Substitutions in a nanobody against a bacterial DUF2442 domain-containing protein

Target, a bacterial DUF2442 domain-containing protein (possibly a single domain of it): MYWDVKTVKPLPDFRIYVEIEDGRKGIFDLKPYLDHGVFRELRDVHYFNRVGIVFGAITWPNEQDIAPETLLSEMLPVESTTPNPAPRCPPVMLTAEIVSARSSPAS

Starting nanobody, numbered sequentially along the chain: EVQLVESGGGLVQPGGSLTLSCAASGSISRYFLMAWYRQAPGKKRELVAGIFRKGRLNYMDSVKGRFTISRDNAKNSVYLQMNSLRAEDTAVYYCTASEEPKEDKGLADYWGQGTLVTVSS

All structures, and all verdicts on whether binding rises, falls or holds, are computed rather than measured.

1. What does Lys102Gly do in the binder's CDR3 loop? Result: Predicted binding is weaker. Glycine keeps the backbone hydrogen bond to target Ile53, but binder Pro101, Glu103 and Asp104 lose contacts with target Thr59, Val8 and Thr7, respectively. Its flexibility may loosen the loop.

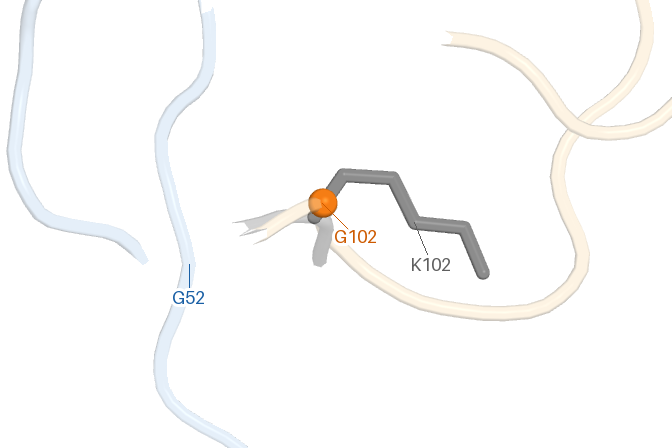
Lys102Gly near target Gly52, with the old side chain gray, the new residue orange and the target blue. Only one of the repeated predictions is pictured each time, with dashes for its possible hydrogen bonds; the description keeps to bonds found in a majority of the models.

2. How does Pro101Trp in CDR3 fare? Result: It is predicted to destabilize the complex greatly. Proline nestles against target Gly52, Thr59, Trp60 and Pro61, whereas the variant cannot be placed reliably on the target. Tryptophan is probably too bulky for this site.

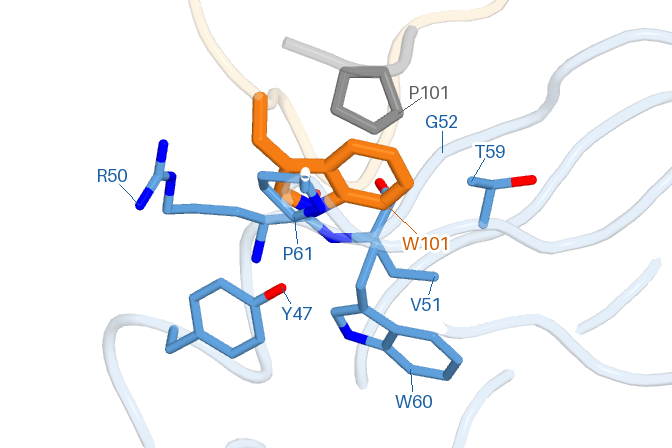
Pro101Trp laid onto the earlier design's pose, among target Gly52, Thr59, Trp60 and Pro61.

3. What follows from Phe32His in CDR1? Result: The variant is predicted to bind far worse. Phenylalanine rests against target Val54, Thr59 and Pro61, and with histidine no dependable binding mode emerges. This largely nonpolar patch seems to prefer a hydrophobic ring.

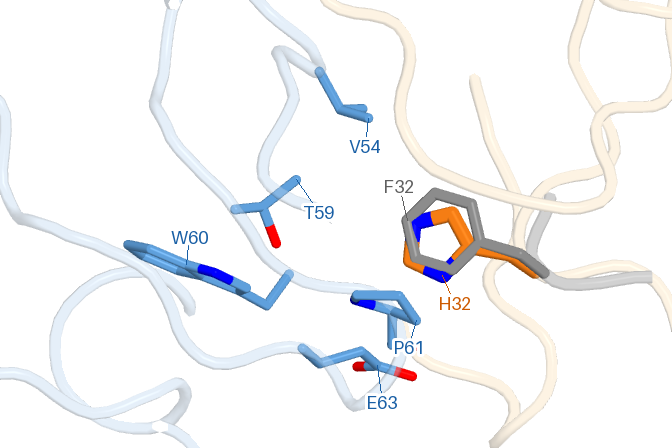
Phe32His beside target Val54, Thr59 and Pro61.

4. Does Tyr59Glu in CDR2 change anything? Result: Predicted binding is about the same, and the starting design is retained. Either residue only grazes target Phe55, which may explain the tolerance. Binder Lys54 also loses its hydrogen bond to the backbone of target Asn62.

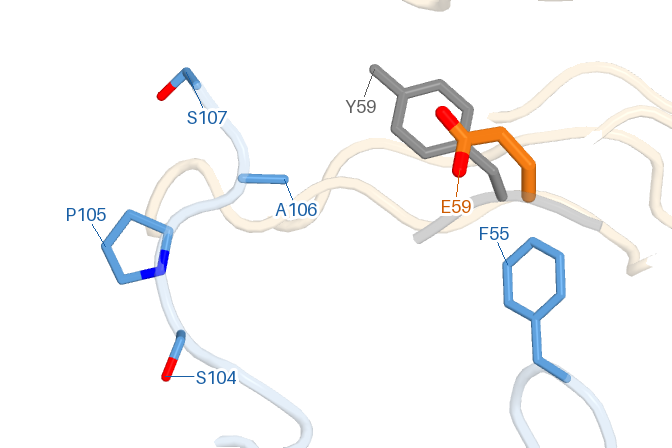
Tyr59Glu with target Phe55 and Ser104 through Ser107.

5. What happens with Pro101Ser + Asp104Leu in CDR3? Result: Predicted binding is much weaker. The pair removes the proline ring lying against target Trp60 and Pro61 and the aspartate that hydrogen-bonds to target Thr7. The modelled complex becomes uncertain, and the two effects cannot be separated.

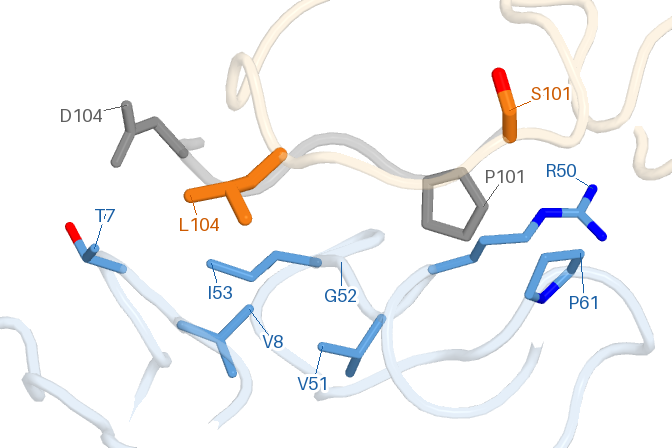
Pro101Ser + Asp104Leu laid onto the earlier design's pose, near target Thr7, Gly52 and Pro61.

6. What is the effect of Asn58Gly in CDR2? Result: It is predicted to stabilize the complex and joins the best design so far. Asparagine presses against target Phe55, while glycine hardly reaches it. Reduced contact alone does not explain the gain, though a polar amide may be an awkward neighbor for that ring.

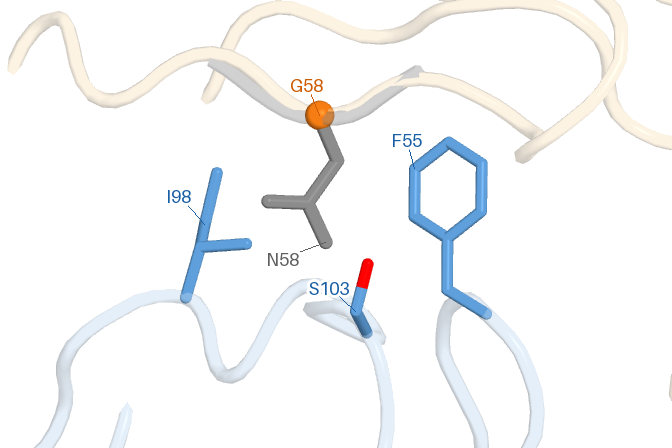
Asn58Gly near target Phe55, Ile98 and Ser103.

7. How does Gly50Glu + Pro101Tyr compare with the best design so far? Result: It is predicted to bind far worse, with no trustworthy placement on the target. In CDR2, a charge replaces a glycine that skims target Phe55. In CDR3, a large ring replaces the closely fitted proline. Either could be responsible.

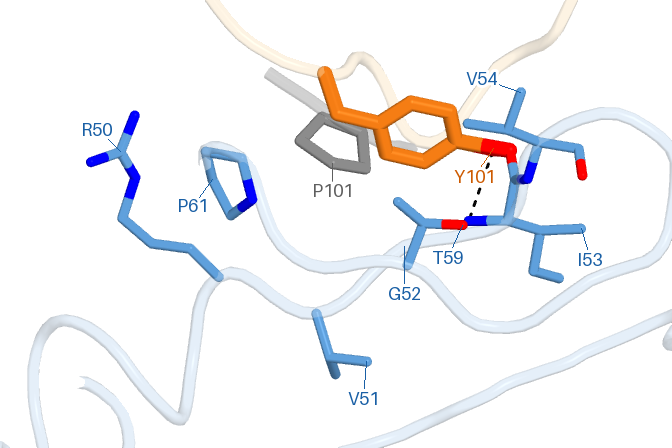
Pro101Tyr among target Gly52, Thr59 and Pro61.

8. What about Lys102Glu in CDR3? Result: Predicted binding is much weaker. The backbone bond to target Ile53 survives. Binder Lys105 stops packing against target Glu21, and binder Lys64 now meets target Arg102. These small shifts hardly explain the loss, but since glycine also fares worse, the position may favor a positive charge.

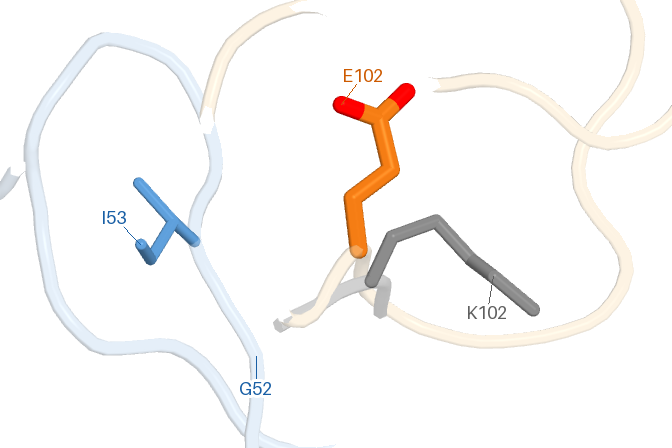
Lys102Glu beside target Gly52 and Ile53.

9. What does Lys54Ser + Glu103Gln bring? Result: The variant is predicted to bind better, and both substitutions are carried forward. In CDR2, serine hydrogen-bonds to target Glu63, where lysine only made a packing contact. In CDR3, glutamine keeps the backbone bond to target Val8, leans against that residue and adds a hydrogen bond to the backbone of target Val51. Neutral polar groups may suit both sites, but neither substitution is tested alone.

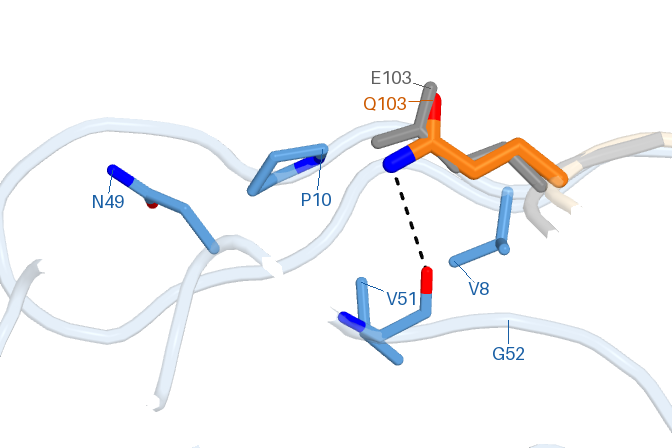
Glu103Gln with target Val8, Pro10, Asn49 and Val51.

10. Does Arg56Lys in CDR2 matter? Result: The variant is predicted to bind about as well, and arginine stays. Arginine forms salt bridges with target Glu63 and Asp65, which lysine only brushes, so those bridges seem to contribute little overall.

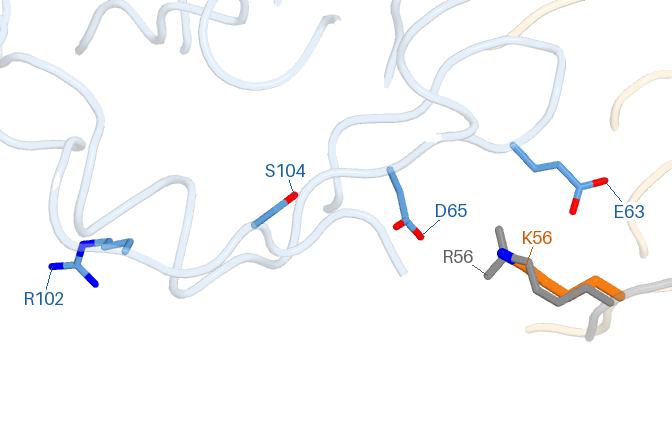
Arg56Lys near target Glu63, Asp65 and Arg102.

11. How does Leu107Asp in CDR3 turn out? Result: Predicted binding is stronger, making this the best design so far. Neither residue touches the target consistently, and binder Gln103 loses its bond to target Val51. The contacts do not explain the gain, which may come indirectly through loop shape.

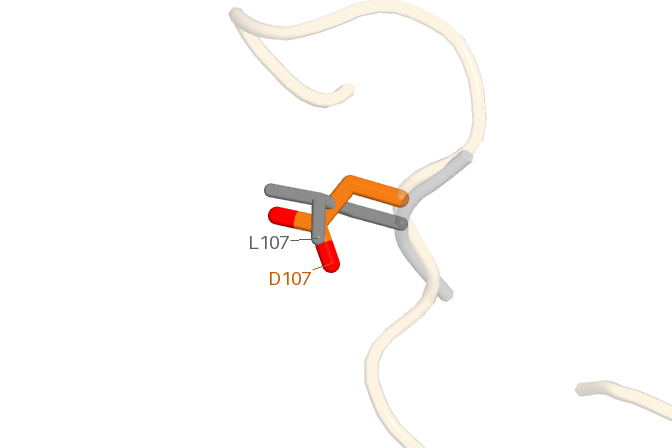
Leu107Asp, with no target residue close enough to draw.

12. What comes of Lys105Gln in CDR3? Result: The predicted stability of the complex is essentially unchanged, and lysine is kept. Glutamine gives up salt bridges to target Asp4 and Glu21 but preserves the packing and backbone hydrogen bond with target Lys6. That pairing with a target strand may matter more than the charge.

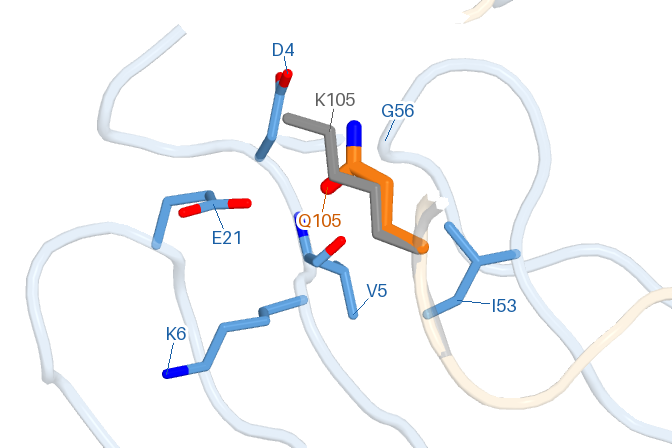
Lys105Gln beside target Asp4, Lys6 and Glu21.

13. What does Glu100Arg do in CDR3? Result: Predicted binding holds about level, so glutamate remains. The salt bridge to target Arg50 gives way to two nearby positive charges. However, the new arginine packs against that residue and hydrogen-bonds to the backbone of target Asn49, while binder Pro101 gains contact with target Thr59. These effects may cancel.

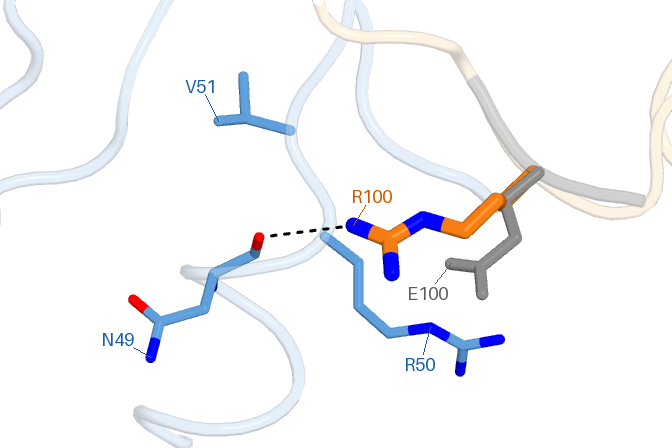
Glu100Arg with target Asn49, Arg50 and Val51.

14. How does Gly50Pro in CDR2 fare? Result: It is predicted to leave stability much as it was and is not adopted. Where glycine scarcely meets target Phe55, proline lies against both Val54 and Phe55, and binder Leu33 also reaches target Val54. A compact nonpolar residue appears to fit, without clear benefit.

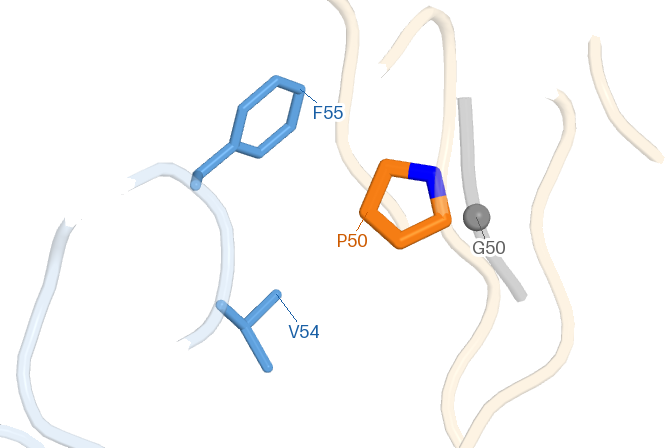
Gly50Pro beside target Val54 and Phe55.

15. What happens with Arg53Leu + Pro101Gln? Result: The pair is predicted to destabilize the complex severely. In CDR2, leucine loses arginine's faint contact with target Pro61. In CDR3, glutamine still meets target Gly52 and Pro61 and bonds to the Thr59 backbone, but no longer packs against Trp60. Despite new contacts elsewhere, binder Phe32 loses its packing with target Val54, and binder Phe52 and Ser54 lose interactions with target Glu63. Replacing proline may unsettle the interface, though its share is not isolated.

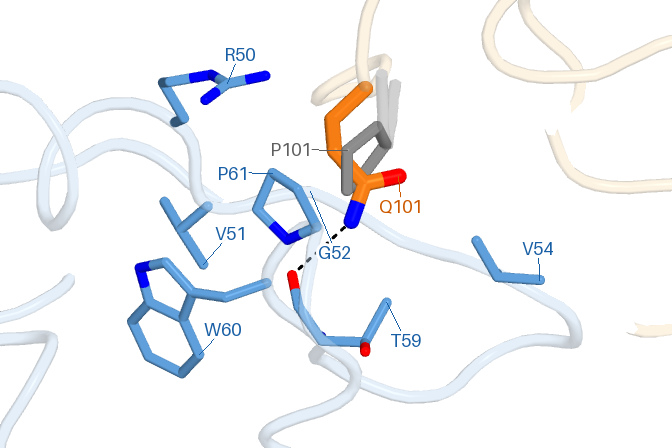
Pro101Gln among target Gly52, Thr59, Trp60 and Pro61.

16. What is the effect of Gly50Arg in CDR2? Result: The variant is predicted to bind far worse. Arginine turns glycine's glancing contact into packing against target Val54 and Phe55, much as proline does, and binder Leu33 and Phe52 gain contacts too. Packing alone therefore does not explain the loss. A large charged group is probably costly to bury on this hydrophobic patch.

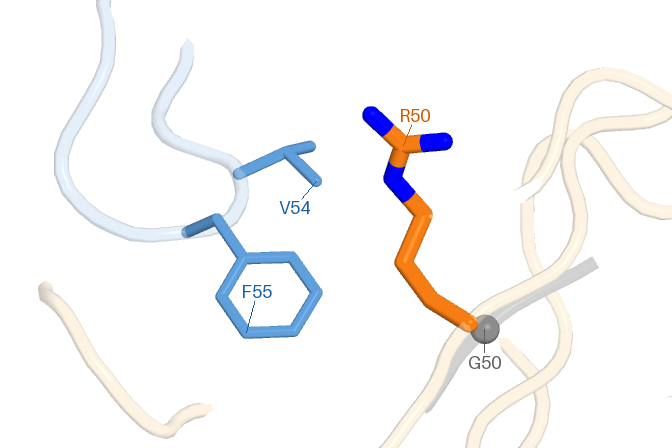
Gly50Arg beside target Val54 and Phe55.

The best design overall carries Lys54Ser + Asn58Gly + Glu103Gln + Leu107Asp. It is predicted to bind far better than the starting nanobody, and its interface is modelled with confidence.

Final sequence: EVQLVESGGGLVQPGGSLTLSCAASGSISRYFLMAWYRQAPGKKRELVAGIFRSGRLGYMDSVKGRFTISRDNAKNSVYLQMNSLRAEDTAVYYCTASEEPKQDKGDADYWGQGTLVTVSS

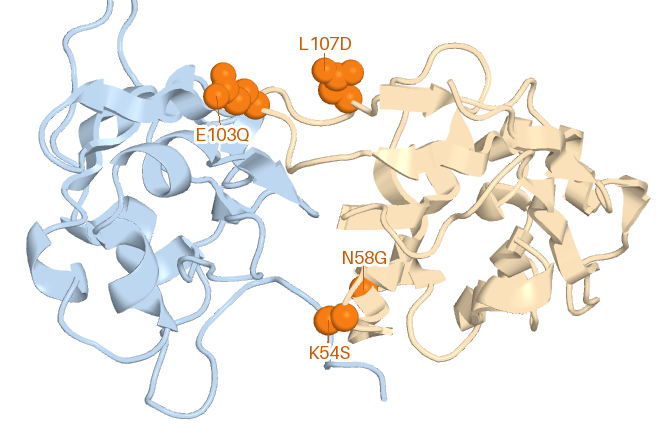
The final complex, with the target pale blue, the binder pale orange and the side chains that differ from the start as orange spheres.

What does this target want from a binder? The predictions favor a nonpolar center: binder Pro101 against target Gly52, Trp60 and Pro61, binder Phe32 and Phe52 against target Val54, and framework Leu47 against target Phe55. Alongside it, the backbone of binder residues 102, 103 and 105 hydrogen-bonds to target Ile53, Val8 and Lys6, respectively, and binder Asp104 bonds to target Thr7.

Elsewhere in the binder, they favor lysine at 102, glycine at 58, aspartate at 107, and serine at 54 together with glutamine at 103. The salt bridges from binder positions 56, 100 and 105 each appear replaceable. The predictions argue against histidine at 32, arginine at 50, and glycine or glutamate at 102. They also favor keeping binder Pro101, since every variant lacking it is predicted to bind far worse, although only tryptophan is tested there alone.